Mutating a minibinder against Alistipes sigma-70

The target is RNA polymerase subunit sigma-70 from Alistipes: MPSRMQKKIRLVPSPGQDADTEAFAQIYKEFAPKMRCFVSKLLHDNLLTDDVVHNVFMRLWENREIIPKVESLDRYLFRAARNAIFDIYEHQKIVMQYERKSAKARTMFSIDEQINAENLAMMIELVIDRMPPQRQRIFRMSRYLGYSNSEIARHLNLSINTVNNHIVLALRELKAELETL

The starting minibinder, which is the first parent sequence: SKLLEKLLEALNRFEEKLDEAMDPIAEKLESDDDDDDDDEEFEEALENYFDIVEEATKEFIKTLKEVLKEEKEEQ

Structure prediction before any mutation:
Amino acid sequence: MPSRMQKKIRLVPSPGQDADTEAFAQIYKEFAPKMRCFVSKLLHDNLLTDDVVHNVFMRLWENREIIPKVESLDRYLFRAARNAIFDIYEHQKIVMQYERKSAKARTMFSIDEQINAENLAMMIELVIDRMPPQRQRIFRMSRYLGYSNSEIARHLNLSINTVNNHIVLALRELKAELETL
Amino acid sequence: SKLLEKLLEALNRFEEKLDEAMDPIAEKLESDDDDDDDDEEFEEALENYFDIVEEATKEFIKTLKEVLKEEKEEQ
């Protein structure tokens, strides 16, 4: 097949064009690093992170006719990553079945005496990883996806009281752990 | 660490707001001699509590993003 014409990233590719593969590769190259960074902060596993990123782009390719319909490809892709992360948590709600050892979390805090924003974000993720799975999910929806507590309650089919309690407990646990630093 | 101190201050503010919001609810639970429509007053206090939790959560998340430098406008 001849080289696809000009097909750098296009805002509105026509469905079925032969150059779709080349335009998609440009989209992947531009957005995958940002998405990998975002996903890795939510997951604690490089293999799961790569799986999420690949799954998101595979689904985008399968539904590529949606690309000209979205106002922002960034927002669409990060929403898709968010959904893929939820699917992983539902399948792996016992992947961290016992709490990560407190010694492991303490060791990381003790080793890194230079606290910058990236180190602090990692410490927060370690605290979240030790929470019960439902609490982890609720807090991450609030922190990373911007859901209000009532939106979380509707999305998860939980009472608003349940969501509020998980948020409060998550923040109390975060405070207790951060105070030891 | 100034970042850690900012975050701990935000967590303290969150707890202070929750404690204040719990006072009306705790009073209804402790005062079982209150003969007024306790169910209606309790439900209203609970609704107000939910509103305060949601607002305080939004404020904390905003501060958290600022401390972690995650709210950059695309740079």
């Amino acid at each position: 097949m001849p080289s696809r014409m000009q097909k750098k990233i296009r805002l509105v590719p026509s469905p079925g064009q032969d150059a779709d593969t080349e335009a998609f590769a440009q989209i992947y190259k531009e957005f995958a690093p940002k998405m990998r960074c975002f996903v890795s902060k939510l997951l604690h596993d490089n293999l799961l992170t790569d799986d999420v990123v690949h799954n998101v782009f595979m689904r985008l390719w399968e539904n590529r006719e949606i690309i000209p319909k979205v106002e922002s490809l960034d927002r669409y892709l990060f929403r898709a990553a968010r959904n893929a992360i939820f699917d992983i948590y539902e399948h792996q709600k016992i992947v961290m079945q016992y709490e990560r050892k407190s010694a492991k979390a303490r060791t990381m805090f003790s080793i890194d005496e230079q606290i910058n924003a990236e180190n602090l974000a990692m410490m927060i993720e370690l605290v979240i990883d030790r929470m019960p799975p439902q609490r982890q999910r609720i807090f991450r929806m609030s922190r990373y996806l911007g859901y209000s507590n009532s939106e979380i309650a509707r999305h998860l089919n939980l009472s608003i009281n349940t969501v509020n309690n998980h948020i409060v407990l998550a923040l109390r646990e975060l405070k207790a752990e951060l105070e030891t630093l | 660490s100034k970042l850690l101190e900012k975050l701990l201050e935000a967590l303290n503010r969150f707890e202070e707001k929750l404690d204040e919001a719990m006072d009306p609810i705790a009073e209804k639970l402790e005062s079982d001699d209150d003969d007024d429509d306790d169910d209606e007053e309790f439900e209203e206090a609970l609704e107000n509590y939910f509103d305060i939790v949601e607002e305080a959560t939004k404020e904390f998340i905003k501060t958290l993003k600022e401390v972690l430098k995650e709210e950059k406008e695309e740079q």

Every complex described here is a computed model, so the structures and binding outcomes are predictions rather than measurements.

1. The first design is E70V+E74Q, in the loop that ends the binder. E70 forms a salt bridge with target R143, while E74 has no regular partner on the target. The pair is expected to reduce affinity sharply, and the binder can no longer be placed reliably. Valine cannot pair with arginine's positive charge, which may explain the loss, though the two mutations are not tested separately.

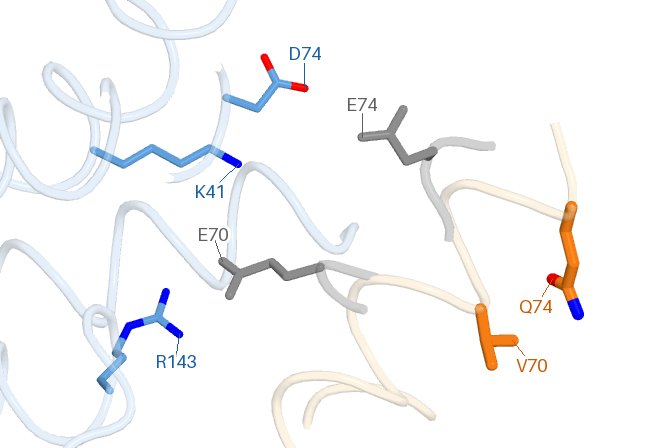
E70V+E74Q overlaid on the parent's pose, with old side chains in gray, new ones in orange and target K41, D74 and R143 in blue. The close-ups each come from a single predicted structure, whose polar contacts are dashed; the text goes by what most predictions agree on, which may be fewer bonds.

2. F50R changes a phenylalanine in the binder's second helix that rests against target I160, N161 and N164. Computed binding goes down steeply, and no dependable bound arrangement emerges. Arginine is long and charged, and it probably fits poorly against these neutral residues, which offer nothing to balance its charge.

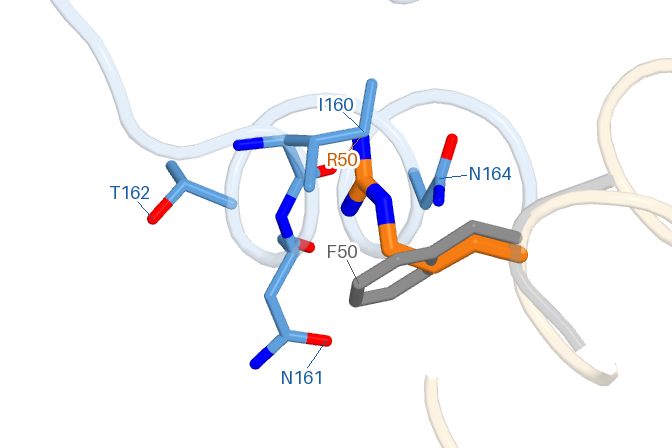
F50R overlaid on the parent's pose, with target I160, N161, T162 and N164.

3. In L68M+E74D, the second-helix leucine being replaced sits against target L120, A121 and I124, while binder E74 makes no lasting contact. The result is a large predicted loss, with the binder's position left uncertain. This hydrophobic patch may suit branched leucine better than the longer, more flexible methionine, but a contribution from E74D cannot be excluded.

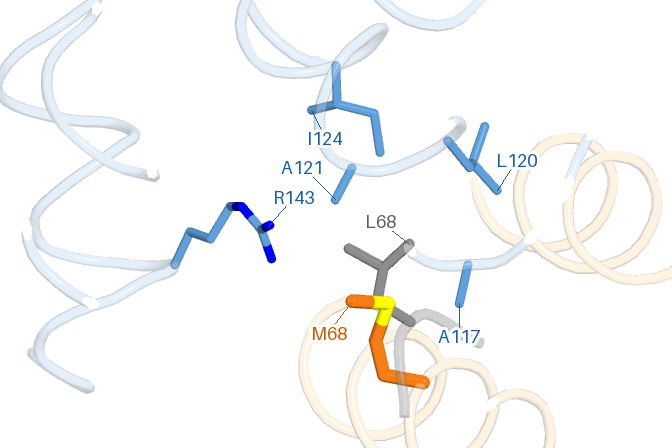
L68M overlaid on the parent's pose, near target L120, A121 and I124.

4. V53L adds a carbon to a second-helix side chain that touches target N164. The mutation is predicted to destabilize the complex severely. The model gives no trustworthy placement from which to read new contacts. Both residues are hydrophobic, so shape is the likelier cause: leucine reaches farther than valine and may crowd the target helix.

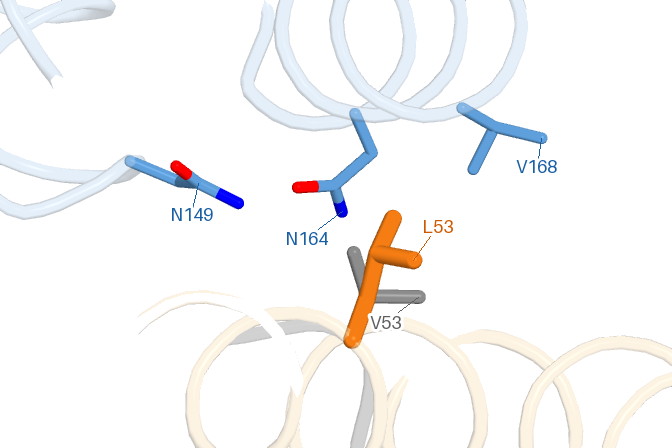
V53L overlaid on the parent's pose, with target N149, N164 and V168.

5. E54T+I61Q alters the second helix, where E54 hydrogen-bonds to target S148 and I61 lies against target R143. This design is expected to reduce affinity greatly, and it lacks a well-defined binding mode. Threonine may be too short to keep the hydrogen bond, and glutamine puts a polar amide where a hydrocarbon sat. Either or both could be responsible.

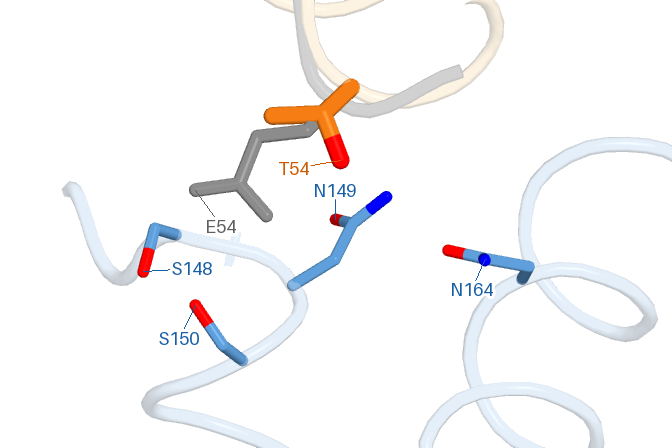
E54T overlaid on the parent's pose, with target S148, N149, S150 and N164.

6. F60A+K69L replaces a second-helix ring that contacts target L171 and L174, along with a loop lysine that touches target A117. The combination is predicted to diminish binding, so the starting sequence remains the parent. A60 reaches only target L171, and L69 has no consistent partner. Binder L3, V53 and I61 also lose contacts, while M22 picks up target F78, and L29 and F42 pick up target K34. Removing the ring plausibly leaves a hydrophobic gap, although K69L may share the blame.

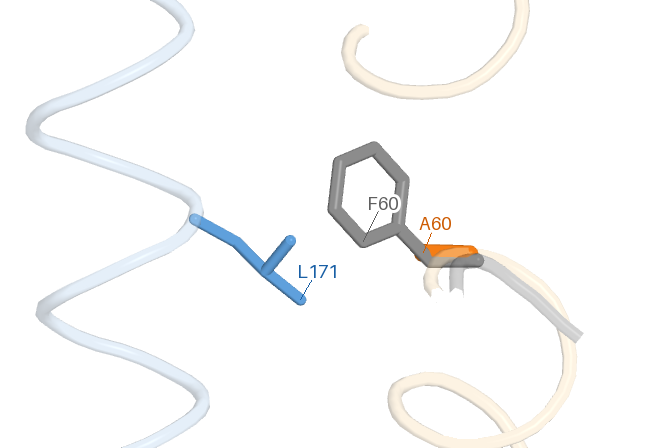
F60A beside target L171, with the parent overlaid on the new pose.

7. I61M exchanges the second-helix isoleucine that lies against target R143 for methionine. Computed binding goes up, and this design becomes the parent sequence. M61 keeps the contact with target R143 and also reaches F139 and S142, while binder S1 loses touch with target I115. An unbranched, flexible side chain probably extends farther into this site while staying nonpolar, unlike the glutamine of design 5.

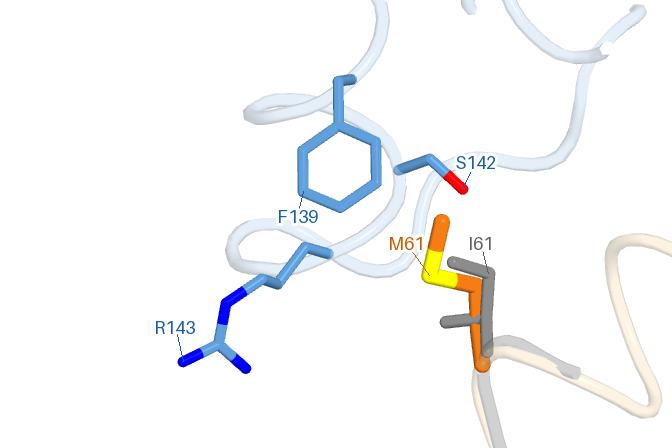
I61M with target F139, S142 and R143, and the parent overlaid on the new pose.

8. E15W puts tryptophan in the first helix, replacing a glutamate that forms a salt bridge with target R172 in the current parent. A large predicted loss follows, and the model cannot settle on where the binder sits. The likely reason is that a bulky, neutral ring removes the charge pairing and is hard to accommodate beside target R172 and K175.

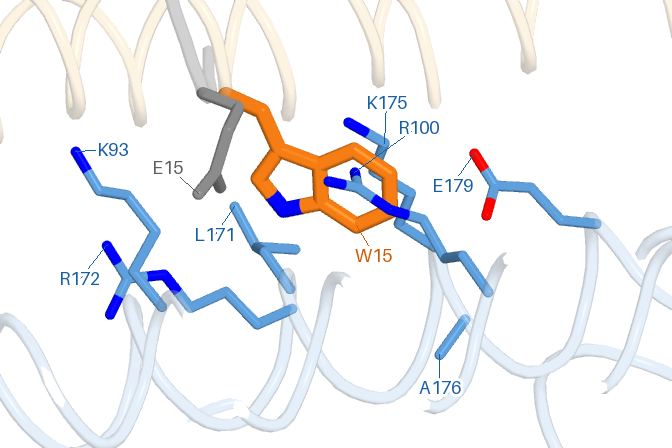
E15W overlaid on the parent's pose, with target residues including L171, R172, K175 and E179.

9. D34N+D35S removes two negative charges where the binder's connecting loop enters the second helix. Neither aspartate holds a lasting contact with the target. Predicted affinity is essentially unchanged, and the parent sequence is kept. The new residues also stay free of the target, though binder F42 gains a contact with target F78. This junction seems to contribute little to the interface.

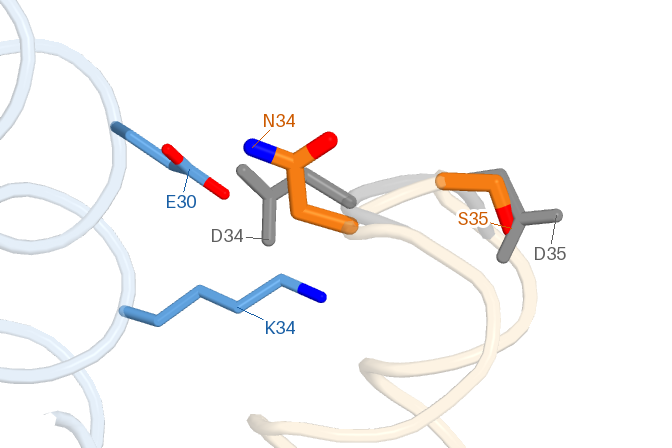
D34N+D35S with target E30 and K34, and the parent overlaid on the new pose.

10. F42I+F50N replaces two second-helix phenylalanines. In the current parent, F42 leans on target F38, and F50 on target L42, N161 and N164. The pair is expected to enhance affinity, and both mutations join I61M in the parent sequence. I42 only grazes target F38. N50 touches target I160 and hydrogen-bonds to N161 and N164, while binder T57 gains a hydrogen bond and packing with target N149. A compact, neutral amide plausibly complements the target's asparagines in a way that arginine in design 2 does not. Still, neither mutation is tested alone, so the credit belongs to the pair.

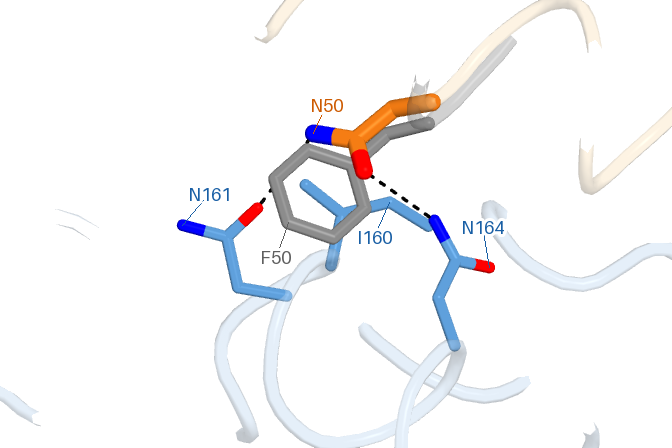
F50N with target I160, N161 and N164, and the parent overlaid on the new pose.

11. E15D shortens the first-helix glutamate that pairs with target R172 and rests against K175. Computed binding holds about level, and the mutation is not adopted. D15 forms salt bridges with both of those target residues, and binder E27 gains one with target R75. Taken with E15W, this suggests that a modestly sized acidic residue suits the position, with its exact length mattering little.

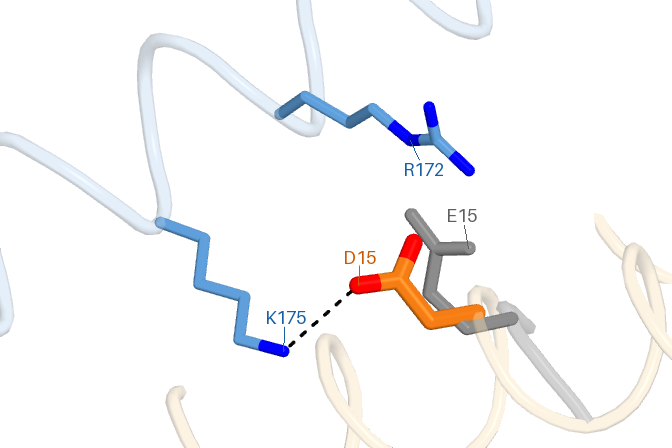
E15D with target R172 and K175.

12. L46M changes a second-helix leucine that nestles against target K41 and L42. There is no clear predicted gain or loss, so the parent sequence keeps leucine. M46 gives up those contacts and only brushes target N161. The contacts do not explain why this costs so little, though the position may simply be peripheral.

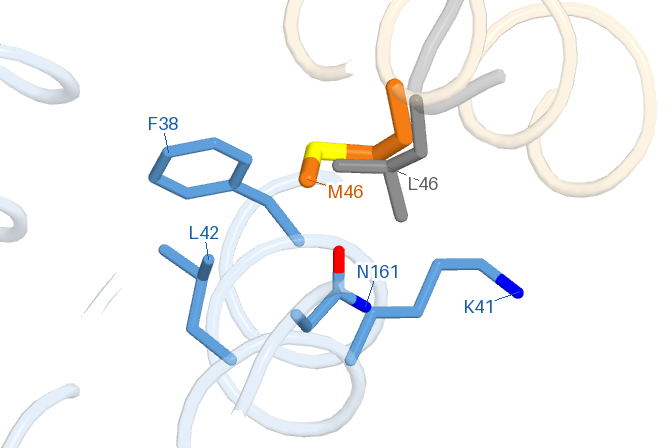
L46M with target F38, K41, L42 and N161.

13. D19N swaps an acid for its amide at a first-helix position with no persistent target contact. The complex is predicted to be about as stable as before, and the parent sequence stands. N19 finds no regular partner either, which probably explains why the charge makes little difference.

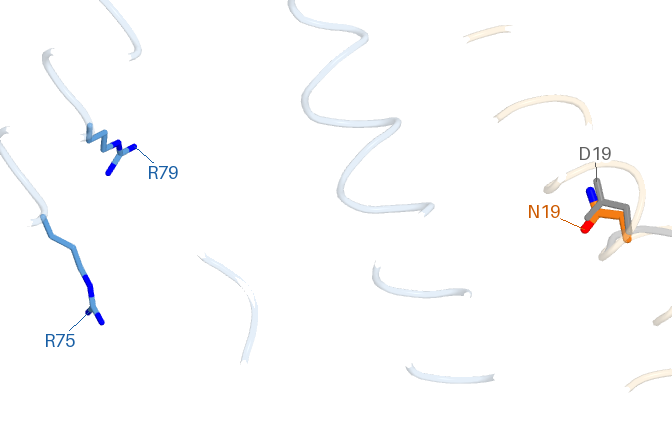
D19N with target R75 and R79.

14. E43D trims a second-helix glutamate that forms a salt bridge with target K41. Expected affinity stays much the same, and the mutation is not carried forward. D43 keeps the bridge and also presses against that lysine. Elsewhere, binder D19 and D23 gain polar contacts with target R79, while E15 loses its bridge to target R172. The preserved charge probably suffices locally, and the distant changes may offset each other.

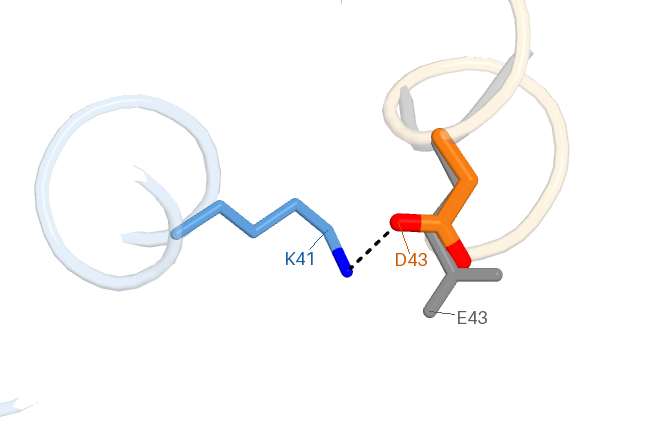
E43D with target K41.

15. F60K substitutes lysine for the second-helix phenylalanine that sits against target L171. It is predicted to diminish binding drastically, leaving no credible docked arrangement. Burying a charge against leucine is likely to be costly. This agrees with design 6 in suggesting that the site favors a large nonpolar side chain.

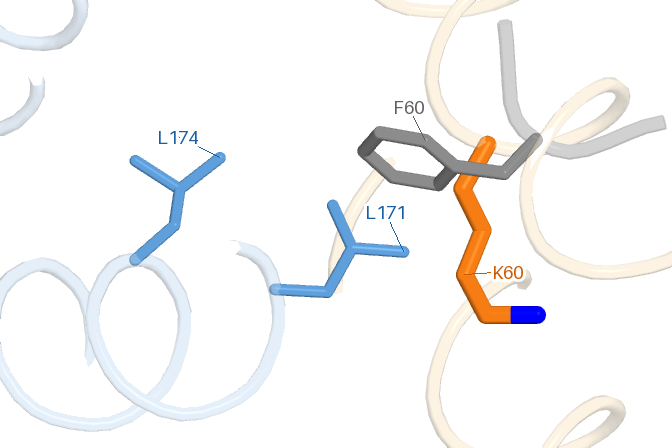
F60K overlaid on the parent's pose, with target L171 and L174.

16. F14Y adds a hydroxyl to the first-helix ring that contacts target V168 and L171. Computed binding scarcely moves, and the parent sequence is retained. Y14 keeps the same partners, so the shared aromatic ring seems to be what matters. Binder D19 gains a salt bridge with target R82, and M22 and D23 engage target R79. These additions may be balanced by binder E15 losing target R172 and binder T57 losing target N149.

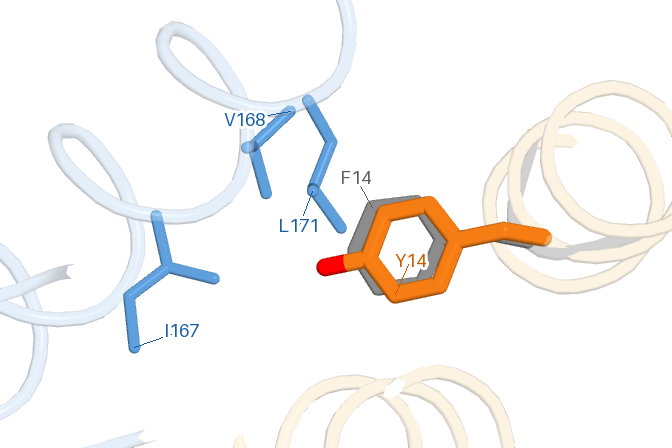
F14Y with target I167, V168 and L171.

The best overall is design 10, which carries F42I+F50N+I61M. It is expected to enhance affinity over the starting minibinder, and its interface is modeled with confidence.

Its sequence is: SKLLEKLLEALNRFEEKLDEAMDPIAEKLESDDDDDDDDEEIEEALENYNDIVEEATKEFMKTLKEVLKEEKEEQ

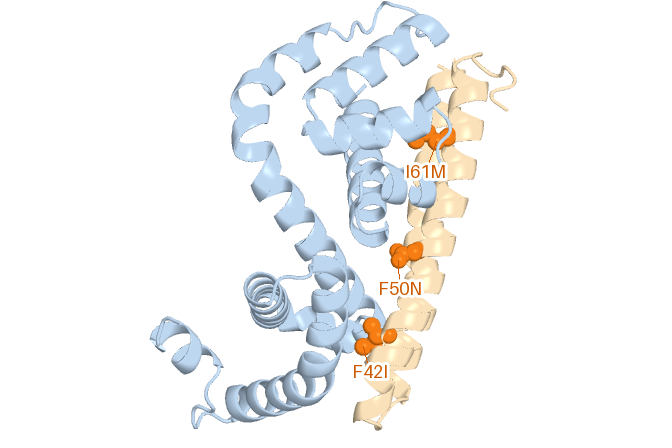
The whole final complex, with the target in pale blue, the binder in pale orange and the side chains of F42I+F50N+I61M as orange spheres.

For this target, the predictions favor a binder that covers its hydrophobic helical surfaces with well-fitted nonpolar side chains. Binder L4, L7, L8, L11, F14 and L18 line the target stretch from V168 to L181, although only position 14 is tested, and it accepts either phenylalanine or tyrosine. On the second helix, the favored residues are a large hydrophobe at 60 against target L171, methionine at 61 reaching toward target F139, and compact valine at 53. Leucine at 68 is probably worth keeping against target L120, A121 and I124.

Around that core, the predictions favor matched polar partners. Binder asparagine at 50, introduced together with isoleucine at 42, hydrogen-bonds to target N161 and N164, while binder E54 and T57 engage target S148 to S150. Either acidic residue serves at binder position 15, facing target R172 and K175, and at 43, facing target K41. Binder E70 pairs with target R143. The changes to avoid are positive charge at binder positions 50 or 60 and extra bulk at 15 or 53. On the less direct evidence of paired mutations, the predictions also argue against shrinking binder F60 or removing the acids at 54 and 70.